Q: The target, a flavodoxin family protein from Bacillota, offers a strand flanked by helices and loops. How can a minibinder satisfy that strand's backbone hydrogen bonds while accommodating the charged and hydrophobic side chains around it?

The target is: MHIQTLILNGSPRRNGDCAALIGEMQKYLEGHVRMCSSYYDGISPCIDCRYCKTHAGCAITDGMQEIYDCLASYDNVILASPVHYSELSGSLLGMLSRLQTYFCQRHFRGETPNLPKKNGVLILSGAQKGTETRARSTANILFREMNVAPVAFVFSGNTDFVPAAADRAALSEAKKAALLLNSLYQQKTAERMELDAETRR

The starting binder is: SVKKANFEVKPEKDEKNVHKVIISYRGEEISQFFIKKGASQEIVLDDGSRIEAKYKDDEIEIKIKYRDDKGKRRTVKFKIKVSNN

A: The starting design pairs its strand 5 with the target's strand at H32 to M35, while its strand 4 reaches a target helix and the loop at N15. All structures and binding changes here come from computation, not measurement. Each design is compared with the parent, the best design so far.

Q: What is the expected affinity change for Q41I+D47N?

A: An increase, making this the parent. Binder I41 lies against target V33, as glutamine did, plausibly a better hydrophobic match. N47 grazes target Y40, where aspartate had no steady partner. Binder V44 gains backbone pairing with target M35, while binder E42 loses target H32. Neither edit can be credited alone.

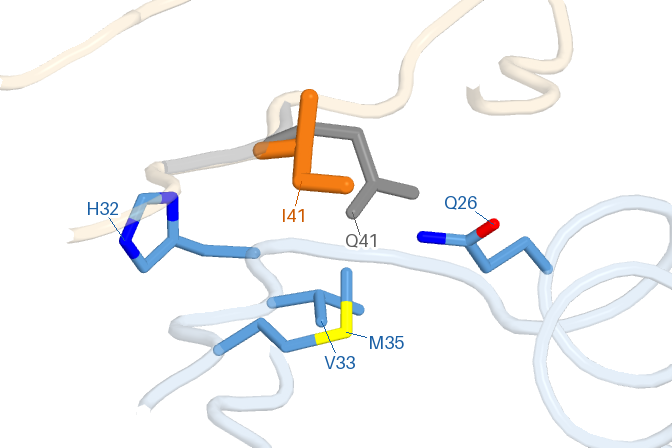
Q41I beside target V33 and M35, with the old side chain gray, the new one orange and target residues blue. These views use one predicted model apiece and draw its polar contacts as dashes; the description keeps to bonds found in a majority of the models.

Q: How do the predictions categorise E29R+F34I+A39D: affinity-enhancing, reducing or neutral?

A: Strongly affinity-reducing, with no reliable placement of the binder. In the parent's strand 4, E29 hydrogen-bonds to target N15, and F34 rests on target helix residues G23, Q26 and K27. Isoleucine may cover that surface poorly, but the charge changes are suspects too.

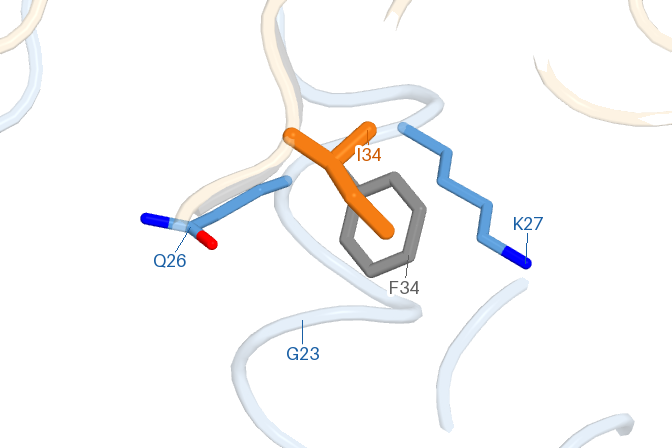
F34I on the parent's pose, near target G23, Q26 and K27.

Q: True or false: F34G+E42A+D46I and the parent are predicted to bind about equally?

A: False; the variant scores far worse, and its position is uncertain. It gives up the ring on the target helix, binder E42's salt bridge to target R34, and the aspartate against target Y40. Any of these could matter.

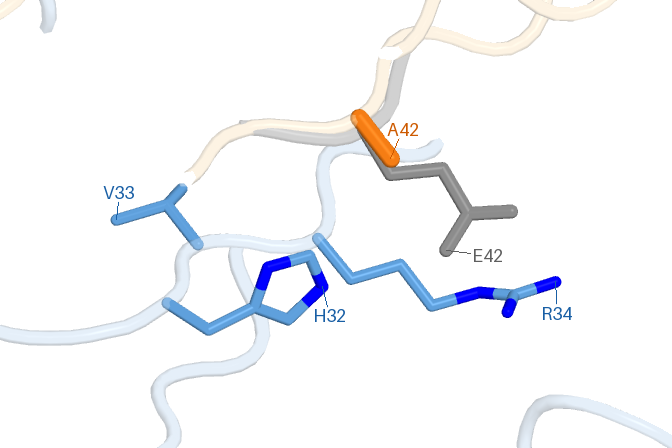
E42A on the parent's pose, near target H32, V33 and R34.

Q: How is affinity expected to change with A39E+E42V+V44I?

A: It falls sharply, and no dependable complex emerges. All these edits lie in the binder's pairing strand. Valine cannot keep the salt bridge to target R34, and glutamate may crowd target L29 and G31, which alanine only brushes.

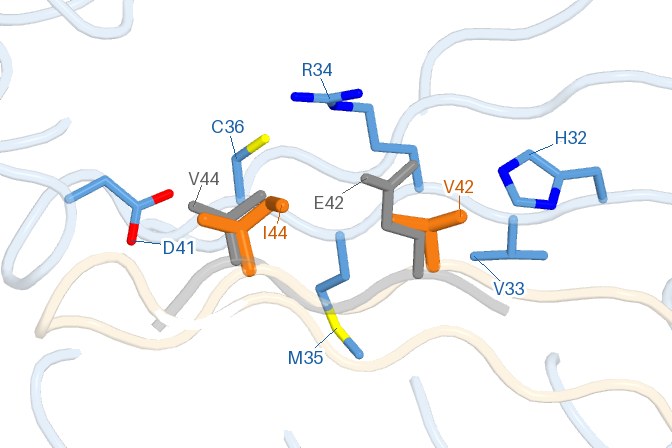
V44I and E42V on the parent's pose, along target H32 to C36 and D41.

Q: Which predicted category fits E12R+Q32E+S40N?

A: Affinity-reducing, by a wide margin, with the binding mode unresolved. Binder E12 forms a salt bridge with target K27, which arginine would be expected to repel. Binder S40 hydrogen-bonds to target H32 and pairs with the G31 and V33 backbone, where asparagine may fit less well.

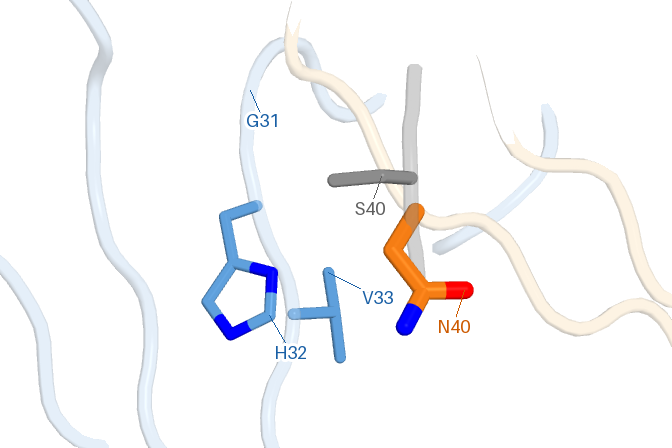
S40N beside target G31, H32 and V33.

Q: Is it true that Q32P+I41Q+V44I roughly matches the parent in the model?

A: True, so the parent stays. Binder P32 sits more closely against target N15, Q41 still meets target V33, and I44 adds contact with target C36. Binder D46 leaves target Y40. Gains and losses may cancel.

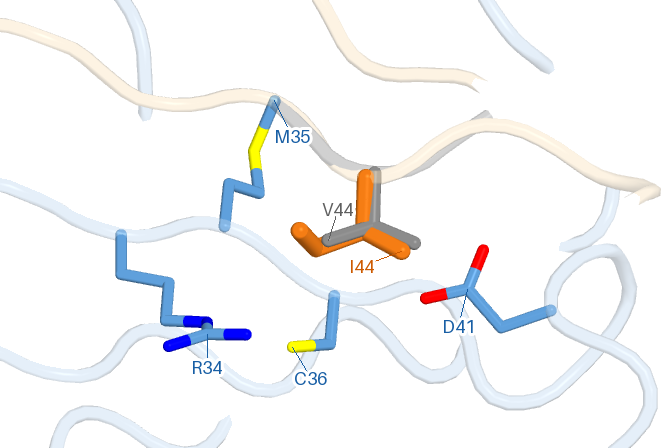
V44I near target M35, C36 and D41.

Q: What affinity change is computed for S31F+V44I+S83E?

A: An increase, and these edits carry forward. Binder F31 rests on target R14, where serine had no lasting contact; aromatic rings suit arginine's flat, charged end. I44 trades target D41 for C36 and Y40 and extends the backbone pairing to S37. Binder D46 shifts to target Y39, and E83 stays off the interface. V44I also appeared in a neutral design, so it may not suffice alone.

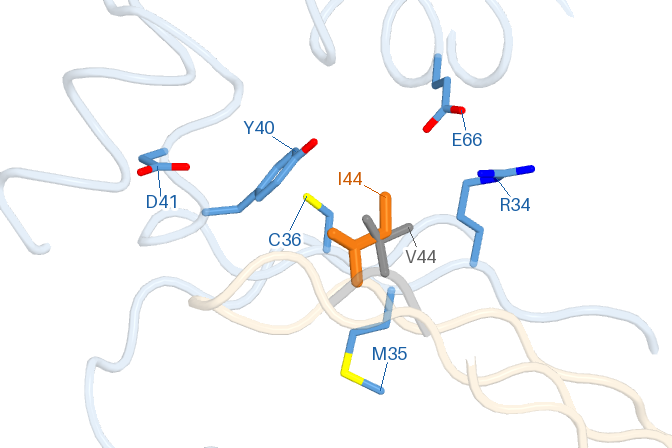
V44I among target M35, C36, Y40 and D41.

Q: Is F34R+I41L predicted to be enhancing, reducing or neutral?

A: Heavily reducing, with no trustworthy docking. Arginine replaces the binder's ring with a positive charge beside target K27, a likely repulsion. Leucine also changes the shape presented to target V33.

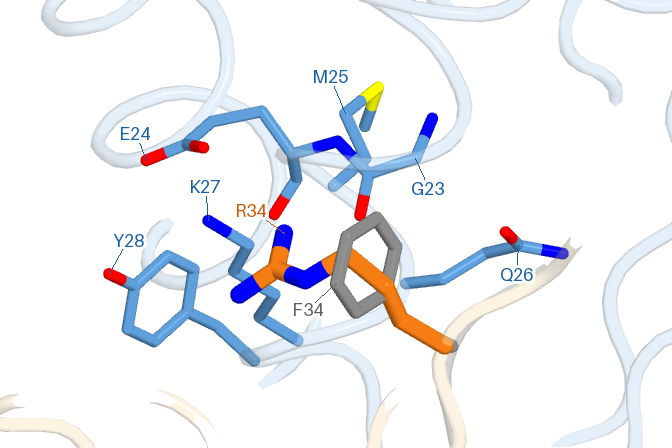
F34R on the parent's pose, beside target G23 to Y28.

Q: True or false: N6G+Q32E+R74E leaves modelled binding about the same?

A: False; it binds better in the model and becomes the parent. Binder E32 keeps its backbone hydrogen bond to target N15 and now also leans on that residue. The salt bridge to target K27 passes from binder E12 to D14. Positions 6 and 74 make no steady target contact before or after, so the source of the gain is unclear.

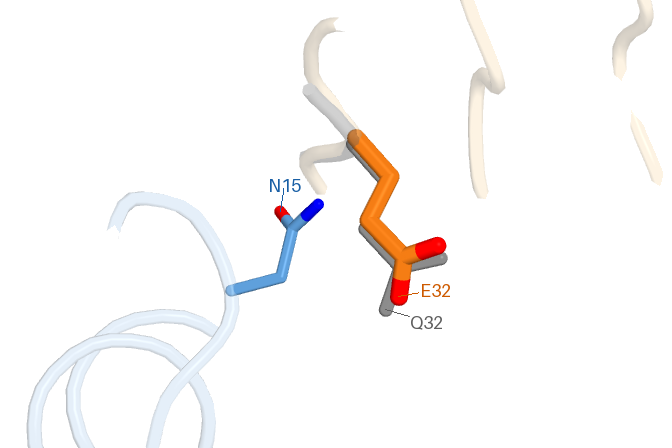
Q32E beside target N15.

Q: What is the expected affinity change for F31Q+K36E+D46N?

A: A large decrease, with no credible pose. Binder F31 covers target R14 and D46 forms a salt bridge with it, so the edits remove both its aromatic and its acidic partner. Reversing binder K36's charge may also disturb its fit against target K27 and Y28.

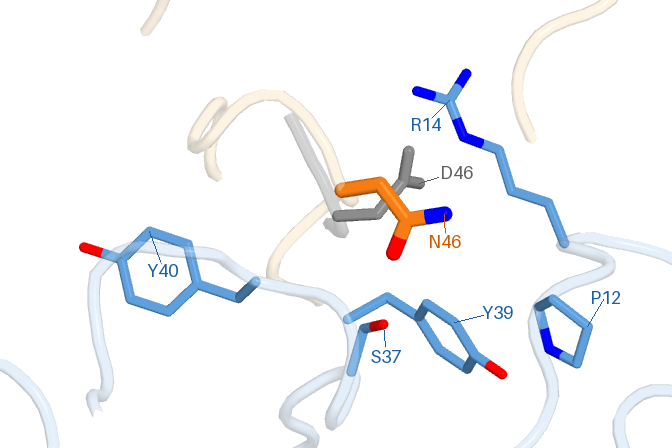
D46N on the parent's pose, near target R14, Y39 and Y40.

Q: How would the predictions classify E15D+E32Q?

A: Affinity-neutral, and the parent is kept. The shorter binder D15 loses the hydrogen bond to target Y28. Q32 still touches target N15 but drops the backbone hydrogen bond. Both bonds appear dispensable.

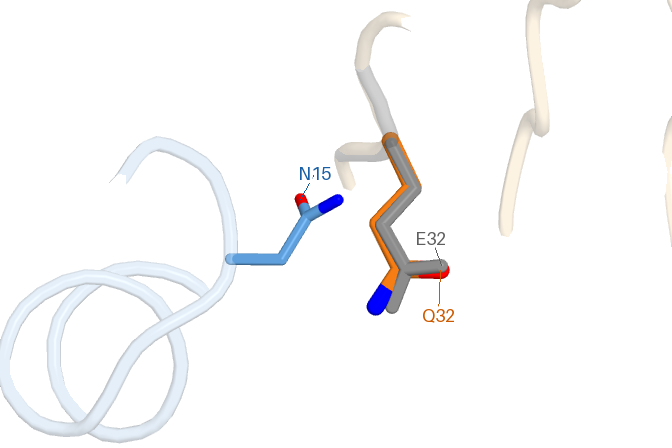
E32Q beside target N15.

Q: Does F34L+E42G+N47H bind about as well as the parent, by prediction?

A: No, far worse. Binder L34 retains the helix contacts and G42 the backbone pairing, but position 42 loses its side-chain hold on target H32 and R34. Binder E52 picks up R34, apparently without compensating, and glycine may loosen the strand. H47 loses a faint contact with target R14, and contacts with target K27, Y28 and S37 lapse elsewhere.

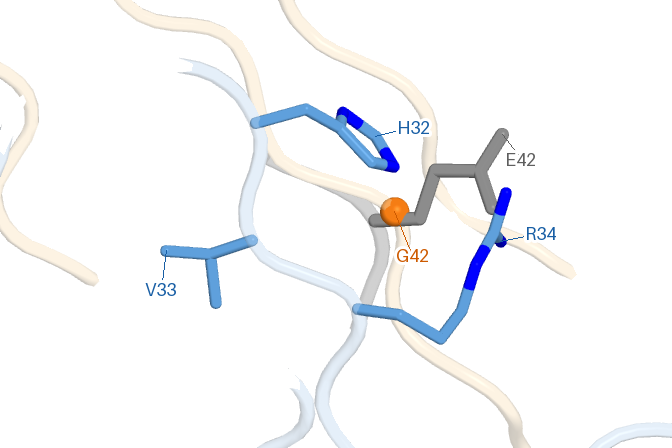
E42G beside target H32, V33 and R34.

Q: What should V18W+E29N+A39Y do to predicted affinity?

A: Lower it greatly, leaving the binder's placement in doubt. Large rings replace binder V18, against target K27, and A39, near target L29 and G31, so crowding is plausible. The glutamate that hydrogen-bonds to target N15 is also replaced.

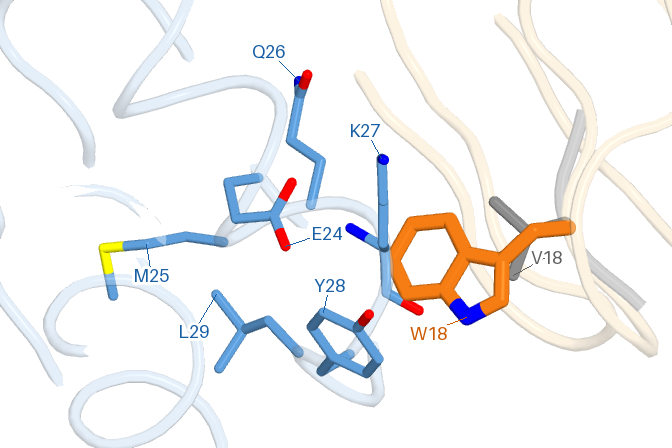
V18W on the parent's pose, near target E24 to L29.

Q: Which computed category does E32Q+I41Q+N47D fall into?

A: Affinity-neutral, so nothing carries forward. Binder Q41 leaves target V33 to hydrogen-bond with target Q26, D47 forms a salt bridge with target R14, and Q32 again loses the backbone bond to target N15. The new polar contacts may offset the losses.

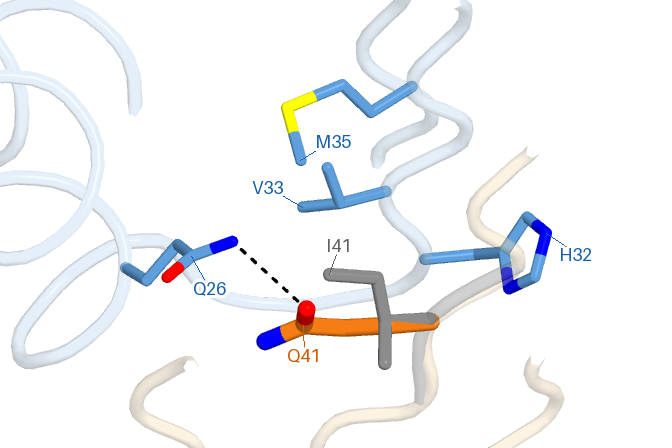
I41Q near target Q26 and V33.

Q: True or false: E32D+E42L is expected to bind about like the parent?

A: False; predicted binding is far weaker. Binder L42 keeps the backbone pairing and still touches target R34, but loses the salt bridge and target H32. D32 hardly reaches target N15, and binder E29 and I41 lose their partners. Every design replacing E42 so far fares badly, suggesting its charge matters, though it is never edited alone.

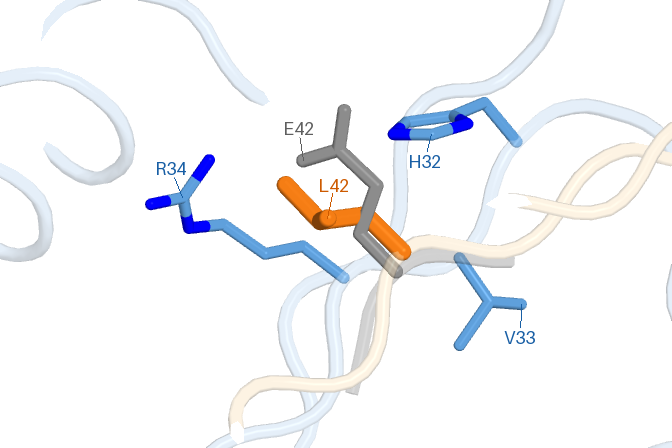
E42L beside target H32, V33 and R34.

Q: What is the expected affinity change for F33I+N47D?

A: A decrease. Both binder positions lose marginal contacts, with target Q26 and R14 respectively. Along binder strand 4, E29's hydrogen bond to target N15 and F34's to target Q26 also disappear. N47D was tolerated in another combination, so F33 may help position this strand.

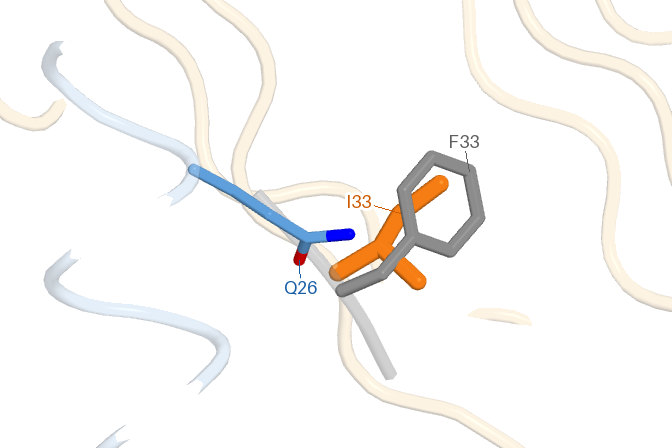
F33I near target Q26.

Q: Enhancing, reducing or neutral in the model: E32K+A39S+I41T?

A: Affinity-reducing. Binder K32 touches target N15 without the backbone bond, while S39 and T41 keep their predecessors' contacts. Elsewhere, binder I30 loses a backbone bond to target R14, and I44 its pairing with target S37. Lysine near R14 might be unfavorable, but the contacts do not single out a cause.

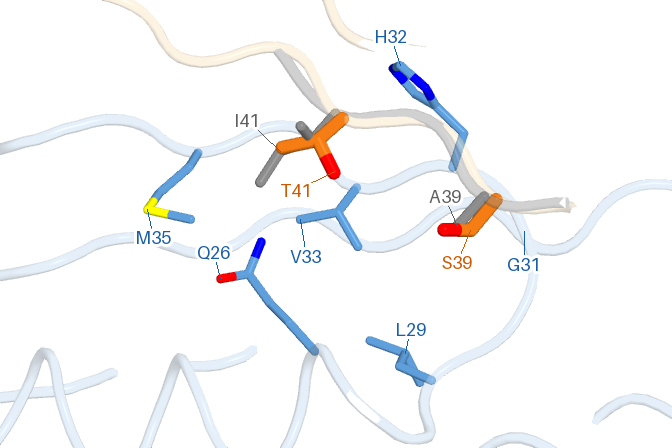
I41T and A39S near target L29, G31 and V33.

Q: Which design is best overall?

A: The one combining Q41I+D47N, S31F+V44I+S83E and N6G+Q32E+R74E. It has a confidently modelled interface and is predicted to bind far better than the start.

Its sequence is: SVKKAGFEVKPEKDEKNVHKVIISYRGEEIFEFFIKKGASIEIILDNGSRIEAKYKDDEIEIKIKYRDDKGKRETVKFKIKVENN

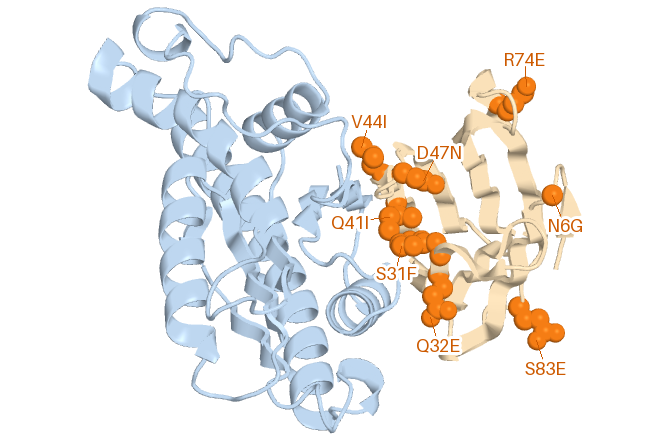
The final complex, with the target pale blue, the binder pale orange and side chains that differ from the start as orange spheres.

Q: What does this target want from a binder?

A: The predictions favor backbone pairing along target G31 to S37 through binder positions 40, 42 and 44, with glutamate at 42 facing target R34 and isoleucine at 44 against target C36 and Y40. They favor binder F34 on the target helix, an acid near target K27, and binder F31 and D46 around target R14. Binder positions 32 and 41 are more forgiving, each accepting glutamine.

They disfavor designs that remove the acid at binder 42, replace F34 or F33, put positive charge near target K27, or enlarge binder V18 or A39. Because every design combines edits, these preferences for individual residues remain inferences.